Researcher: What is the starting design, and how does it sit on its target?

Modeller: It is a nanobody against a MIF4G domain-containing protein from Rhabditida. Every structure and outcome here comes from prediction, with nothing measured in the lab.

Researcher: Here are the sequences, each numbered sequentially rather than by an antibody scheme.

Target: MSSISQYFDCRDRLRADHFRMWISFLSFVADLYANIGGGKDGELVNFVFQVFDYLLRAPILETLKIEELESLISALLSVGYDLERECPDQLALLKDLIRDAFIDVSEPWARKMILLLLELGASGWKLPAEANEYYFQQTTN

Nanobody: QVQLQESGGGLVQAGGSLRLSCAASGSISSRYYMTWYRQAPGKQREWVATMNSKGLTAYASSVEGRFTLSRDNAKNTVYLQMNSLKPEDTAVYYCNLKIGSVKYWGQGTQVTVSS

The predicted pose of the binder on its target:
Amino acid sequence: MSSISQYFDCRDRLRADHFRMWISFLSFVADLYANIGGGKDGELVNFVFQVFDYLLRAPILETLKIEELESLISALLSVGYDLERECPDQLALLKDLIRDAFIDVSEPWARKMILLLLELGASGWKLPAEANEYYFQQTTN
Amino acid sequence: QVQLQESGGGLVQAGGSLRLSCAASGSISSRYYMTWYRQAPGKQREWVATMNSKGLTAYASSVEGRFTLSRDNAKNTVYLQMNSLKPEDTAVYYCNLKIGSVKYWGQGTQVTVSS
Repeated sequence: MSSISQYFDCRDRLRADHFRMWISFLSFVADLYANIGGGKDGELVNFVFQVFDYLLRAPILETLKIEELESLISALLSVGYDLERECPDQLALLKDLIRDAFIDVSEPWARKMILLLLELGASGWKLPAEANEYYFQQTTN
Repeated sequence: QVQLQESGGGLVQAGGSLRLSCAASGSISSRYYMTWYRQAPGKQREWVATMNSKGLTAYASSVEGRFTLSRDNAKNTVYLQMNSLKPEDTAVYYCNLKIGSVKYWGQGTQVTVSS
């Protein structure tokens, strides 16, 4: 996991200077958890939560890009059920973080997408058809 | 359909090296994950390493620094270079290709490391 840790340690530079690689990294962490679980001693679970914590707190929360929120939504669609089964206490903390971000974020488009993150937790980690259509209309245009 | 062919396994003394290959035939999208797993007799299958289509890699702590993923996109092949091999690396190594929600498995290649 040291290669993942190295990328995360450089997160500010990656996000600012190598944004396409940053987005690829977000997808990689979530997909790796989906394929192998939390890893030895829960190391990969910790990286998943660190990614959410970084993006959903000030100062990054106020500069979020659509692609970053798309990555978080895709991550929970992919791993939310497994997280709930394997790490219920940590997932509860994540849900609190998402709720706080919903309250705190300034941009209405970001608030709508963060609301979708909250709804995934309530809906068993599935997009309803209306939410999927709304999400794609905002993120693909 | 995608088919995977592993090769490069064998018998090697401790401290030696092997290079495993996982060649994919068929149409592969631009977004995929190639993963190596290994399974020793009587043990659960263990994750070894993963590479995504952008070249990002992650390794299990037990192999980090000794094993290296690389790829040849022209041949649709991912390689696992295994250096400084130890007897505990003895296992059947499987490659797995994930494209979207679909997973493809190879049949495995035996790696045996003698002391």

Modeller: The nanobody lies against a mostly helical surface. In CDR2, its Leu56 nestles among the target's Tyr7, Met21, Ser24, Phe25 and Phe28. From CDR1, Tyr33 rests on the target's Phe28 and hydrogen-bonds to Asp31. Framework Trp47 covers the target's Met1, Leu32 and Ile36, while the binder's Thr57, Tyr59 and Glu64 hydrogen-bond to the target's first three residues.

Researcher: What does Y33R/A58T do?

Modeller: The modelled interaction gets much weaker, and no reliable pose emerges. Arginine replaces the aromatic ring against the target's Phe28, and threonine adds a polar branch where Ala58 meets the target's Ile4 and Phe28. Either mutation could be responsible.

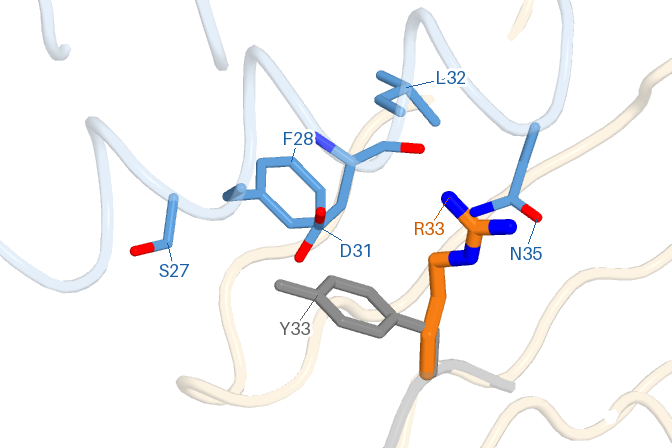
Y33R overlaid on the starting pose, with the old side chain gray, the new one orange, and target residues including Phe28 and Asp31 blue. Here and below, any dashes link polar atoms that lie close in one sampled model; the text counts only contacts that most of the models share.

Researcher: And N52S, in CDR2?

Modeller: It comes out ahead in the prediction and becomes the running best. Asn52 touches the target's Phe28 and hydrogen-bonds to Ser24, whereas serine keeps only the Phe28 contact. Losing a bond doesn't explain a gain, but the smaller side chain may fit more easily.

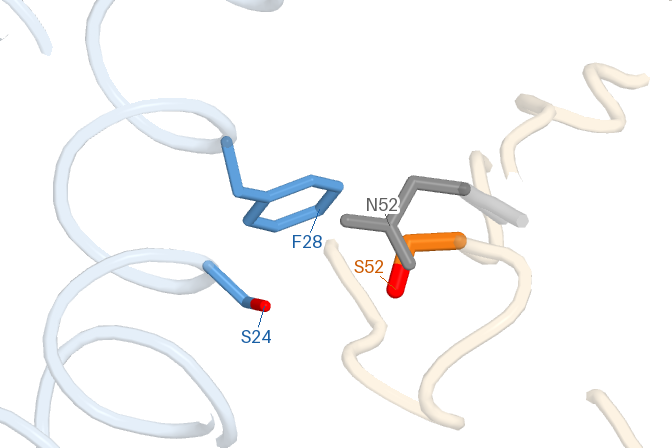
N52S beside the target's Ser24 and Phe28.

Researcher: With Ser52 in place, what about Y33H?

Modeller: The predicted effect is negative. Histidine still hydrogen-bonds to the target's Asp31 but loses tyrosine's contact with Phe28. Its smaller, more polar ring probably covers that hydrophobic surface less well.

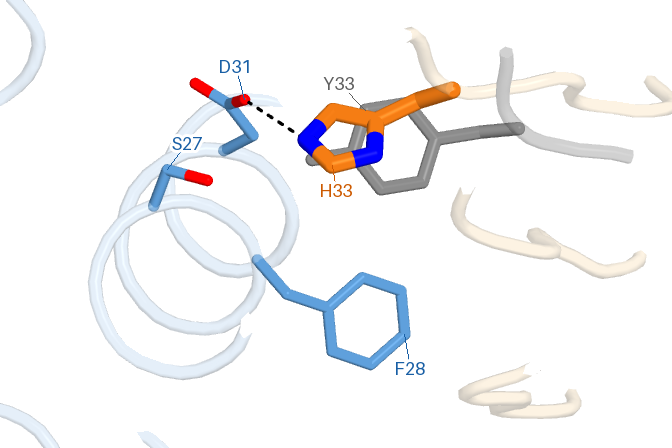
Y33H with the target's Ser27, Phe28 and Asp31.

Researcher: How does T50I fare?

Modeller: It falls far behind in the prediction. In the running best, Thr50 of CDR2 lies against the target's Phe28 and Leu32. Isoleucine might seem suited to such oily neighbours, but the mutant has no dependable pose. Extra bulk or the missing hydroxyl could be the cause.

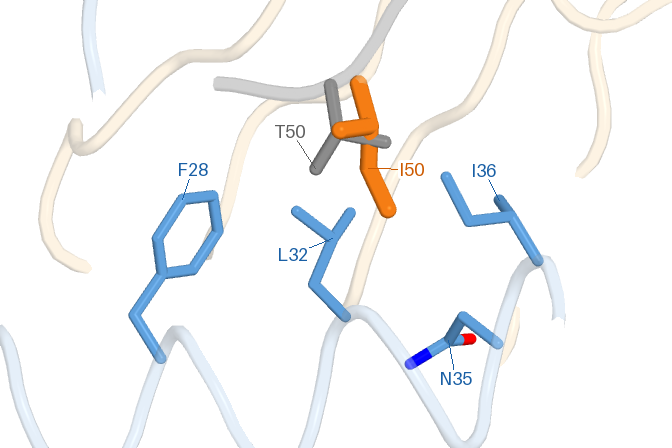
T50I near the target's Phe28 and Leu32.

Researcher: What happens with Y33F?

Modeller: The modelled interaction weakens. Phenylalanine keeps tyrosine's contacts with the target's Phe28 and Asp31 but has no hydroxyl to bond with Asp31. The binder's Lys54 also loses touch with the target's Met21. Taken with histidine, this suggests tyrosine suits the site by supplying both a broad ring and a hydrogen bond.

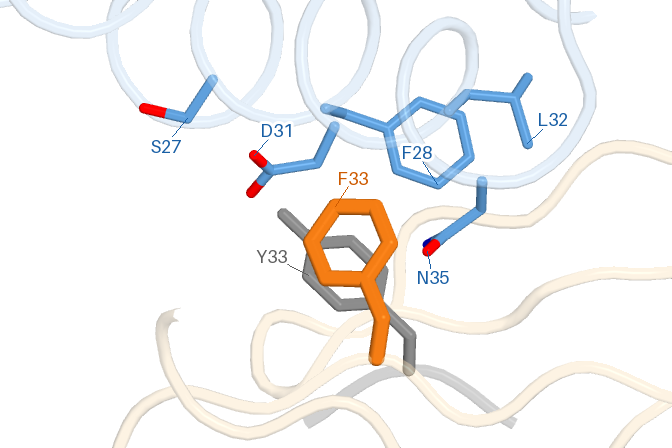
Y33F facing the target's Phe28 and Asp31.

Researcher: And T50M?

Modeller: The predicted effect is strongly negative. Methionine keeps threonine's contacts and reaches the target's Asp31 too, while the binder's Tyr37 gains a hydrogen bond to the target's Asn35. However, the binder's Trp47, Ala58 and Lys103 lose their links to the target's Met1, Ile4 and Asn35, respectively. As with isoleucine, a larger side chain may disturb the surrounding fit.

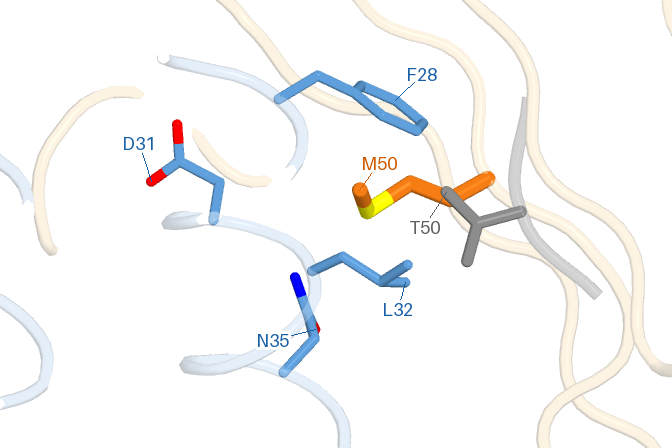
T50M among the target's Phe28, Asp31, Leu32 and Asn35.

Researcher: What does L56Y give?

Modeller: This mutant comes out behind in the prediction. Tyrosine touches the same five target residues as leucine and adds a hydrogen bond to the backbone of Met21. The contacts don't account for the loss, though the ring may be too bulky for this hollow.

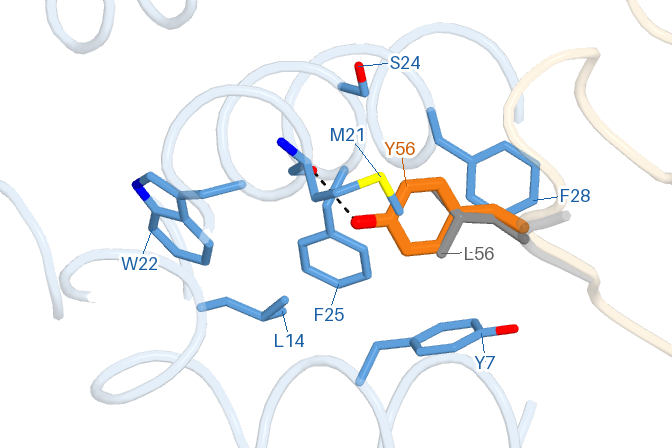
L56Y amid target residues including Tyr7, Met21, Phe25 and Phe28.

Researcher: And L56E at the same position?

Modeller: The modelled interaction is far weaker, with no trustworthy pose. Leucine sits among the target's aromatic rings and Met21, where a carboxylate would probably have to shed water without finding a compensating charge.

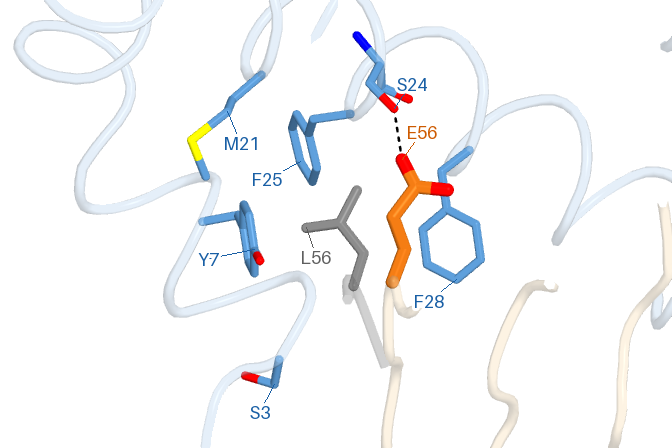
L56E with target residues including Tyr7, Met21, Phe25 and Phe28.

Researcher: What about K54D, also in CDR2?

Modeller: The modelled interaction gets stronger, so Asp54 joins Ser52 in the running best. Lysine leans on the target's Met21 and Ser24. Aspartate gives up Met21 in this model but hydrogen-bonds to Ser24, and a short acceptor plausibly suits that hydroxyl better than a long, flexible cation.

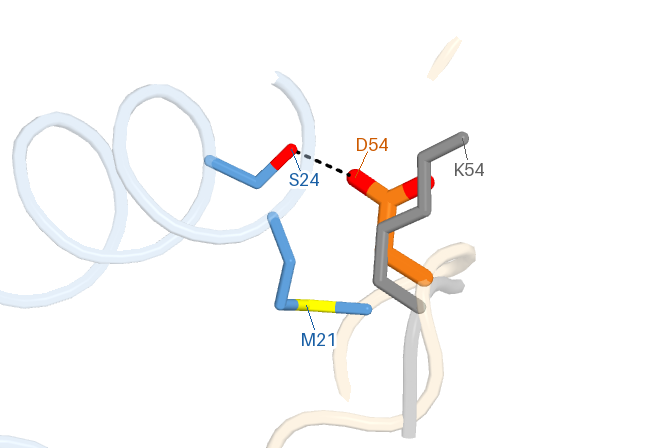
K54D next to the target's Met21 and Ser24.

Researcher: From there, how does D54N compare?

Modeller: Its predicted effect is negative. Asparagine keeps the hydrogen bond to the target's Ser24 and also touches Met21, so the bond alone doesn't explain aspartate's advantage. The two are similar in shape, which suggests the negative charge helps.

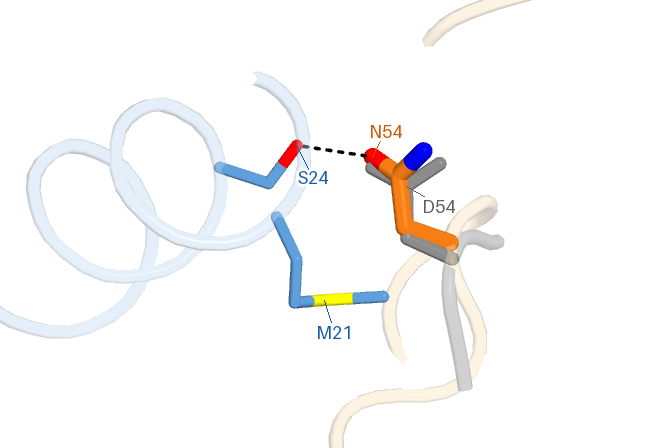
D54N beside the target's Met21 and Ser24.

Researcher: And the pair D54Y/L56N?

Modeller: It ends up far behind in the prediction, and the pose shifts. Tyr54 touches the target's Ser24 without aspartate's hydrogen bond. Asn56 bonds to Ser24 and stays against Phe28, but loses leucine's contacts with Tyr7, Met21 and Phe25. The binder's Thr50 also leaves the target's Leu32. Lost hydrophobic packing is a plausible cause, though the two mutations can't be separated.

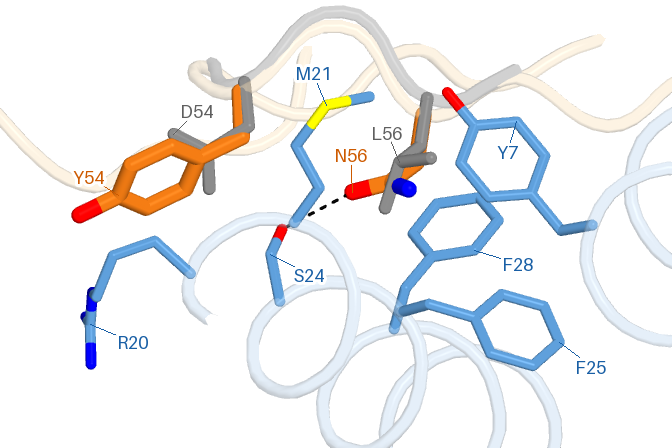
D54Y/L56N with target residues including Tyr7, Met21, Ser24 and Phe28.

Researcher: What does A58M do on its own?

Modeller: It greatly weakens the modelled interaction. Methionine keeps alanine's contacts with the target's Ile4 and Phe28 and extends to Leu32, Glu43 and Leu44. The binder's Thr57 gains hydrogen bonds to the target's Ser3, while Trp47 loses the target's Met1. Despite the added contacts, the long side chain may crowd a spot where the proteins sit close together.

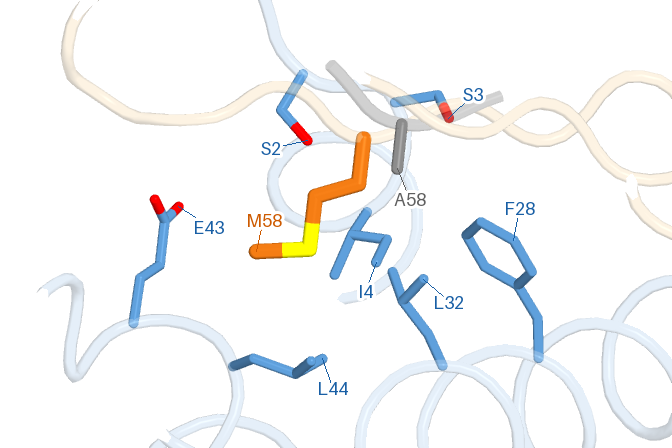
A58M among target residues including Ile4, Phe28, Leu32, Glu43 and Leu44.

Researcher: How about G55A?

Modeller: The prediction is essentially unchanged, and the running best keeps glycine. Gly55 in CDR2 has no consistent target contact, and alanine only grazes the target's Tyr7, so the methyl seems to add little.

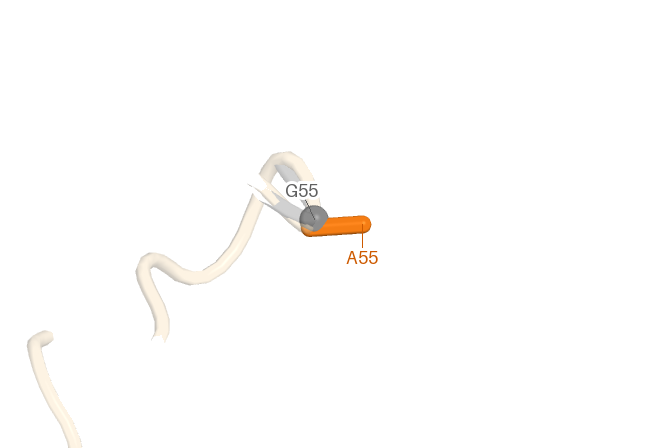
G55A, with no target residue near enough to draw.

Researcher: And L56I?

Modeller: It comes out about level in the prediction, so leucine stays. Isoleucine meets the same five target residues, and the binder's Thr50 picks up a contact with the target's Phe28. Size and hydrophobicity appear to matter more here than where the chain branches.

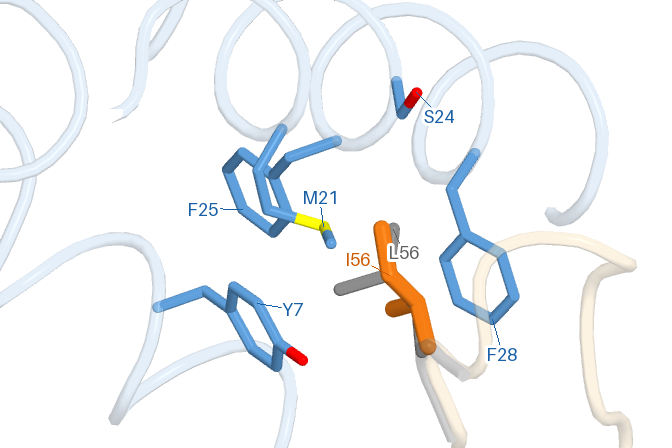
L56I among the target's Tyr7, Met21, Ser24, Phe25 and Phe28.

Researcher: What comes of T50S/A58S?

Modeller: The predicted effect is heavily negative, and the model finds no convincing pose. Serine removes a methyl from Thr50, which lies on the target's Leu32, and adds a hydroxyl to Ala58, beside the target's Ile4 and Phe28. Both make a hydrophobic patch more polar, but neither can be blamed alone.

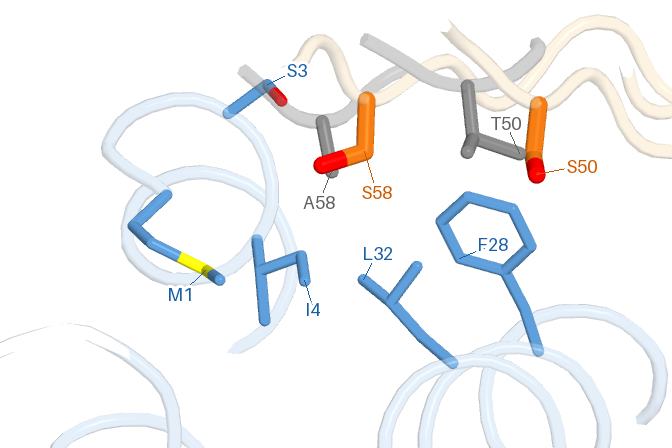
T50S/A58S near target residues including Ile4, Phe28 and Leu32.

Researcher: And Y59D/K103D?

Modeller: The modelled interaction strengthens, and both mutations enter the running best. By now Tyr59 in CDR2 only brushes the target's Met1, whereas Asp59 makes a backbone-to-backbone hydrogen bond with it, as the starting design does. In CDR3, Asp103 gives up lysine's hydrogen bond to the target's Asn35 and has no regular partner. The binder's Glu64 also loses its bonds to the backbone of the target's Met1 and Ser2. These contacts don't clearly explain the gain, and neither mutation can take the credit alone.

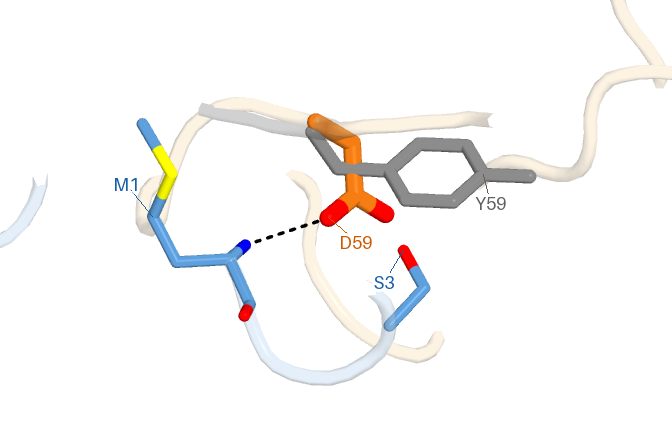
Y59D beside the target's Met1 and Ser3.

Researcher: Which design is best overall?

Modeller: The one carrying N52S/K54D/Y59D/K103D. It comes out far ahead of the start in the prediction, with a confidently modelled interface.

Final sequence: QVQLQESGGGLVQAGGSLRLSCAASGSISSRYYMTWYRQAPGKQREWVATMSSDGLTADASSVEGRFTLSRDNAKNTVYLQMNSLKPEDTAVYYCNLKIGSVDYWGQGTQVTVSS

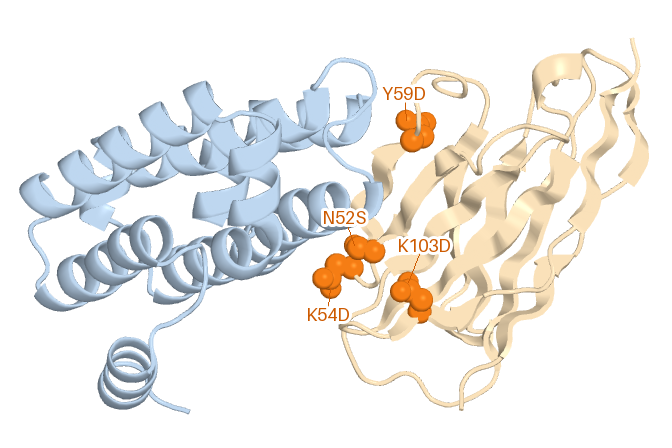
The final complex, with the target pale blue, the binder pale orange, and side chains that differ from the start as orange spheres.

Researcher: So what does this target want from a binder?

Modeller: The predictions favor a close fit around the target's Phe28. On the binder, that means leucine or isoleucine at 56 for the hydrophobic hollow, and tyrosine at 33 to cover Phe28 while bonding to Asp31. Thr50 and Ala58 suit the patch formed by the target's Ile4, Phe28 and Leu32. Trp47 covers the neighbouring surface, though no mutant tests it.

Around that core, they favor a small serine at 52, aspartate at 54 facing the target's Ser24, and aspartates at 59 and 103 as a pair. They argue against larger side chains at 50 or 58, serines at both together, a charge or bulky ring at 56, and giving up either tyrosine's broad ring or its hydroxyl at 33. Extra contacts alone are no assurance of stronger predicted binding.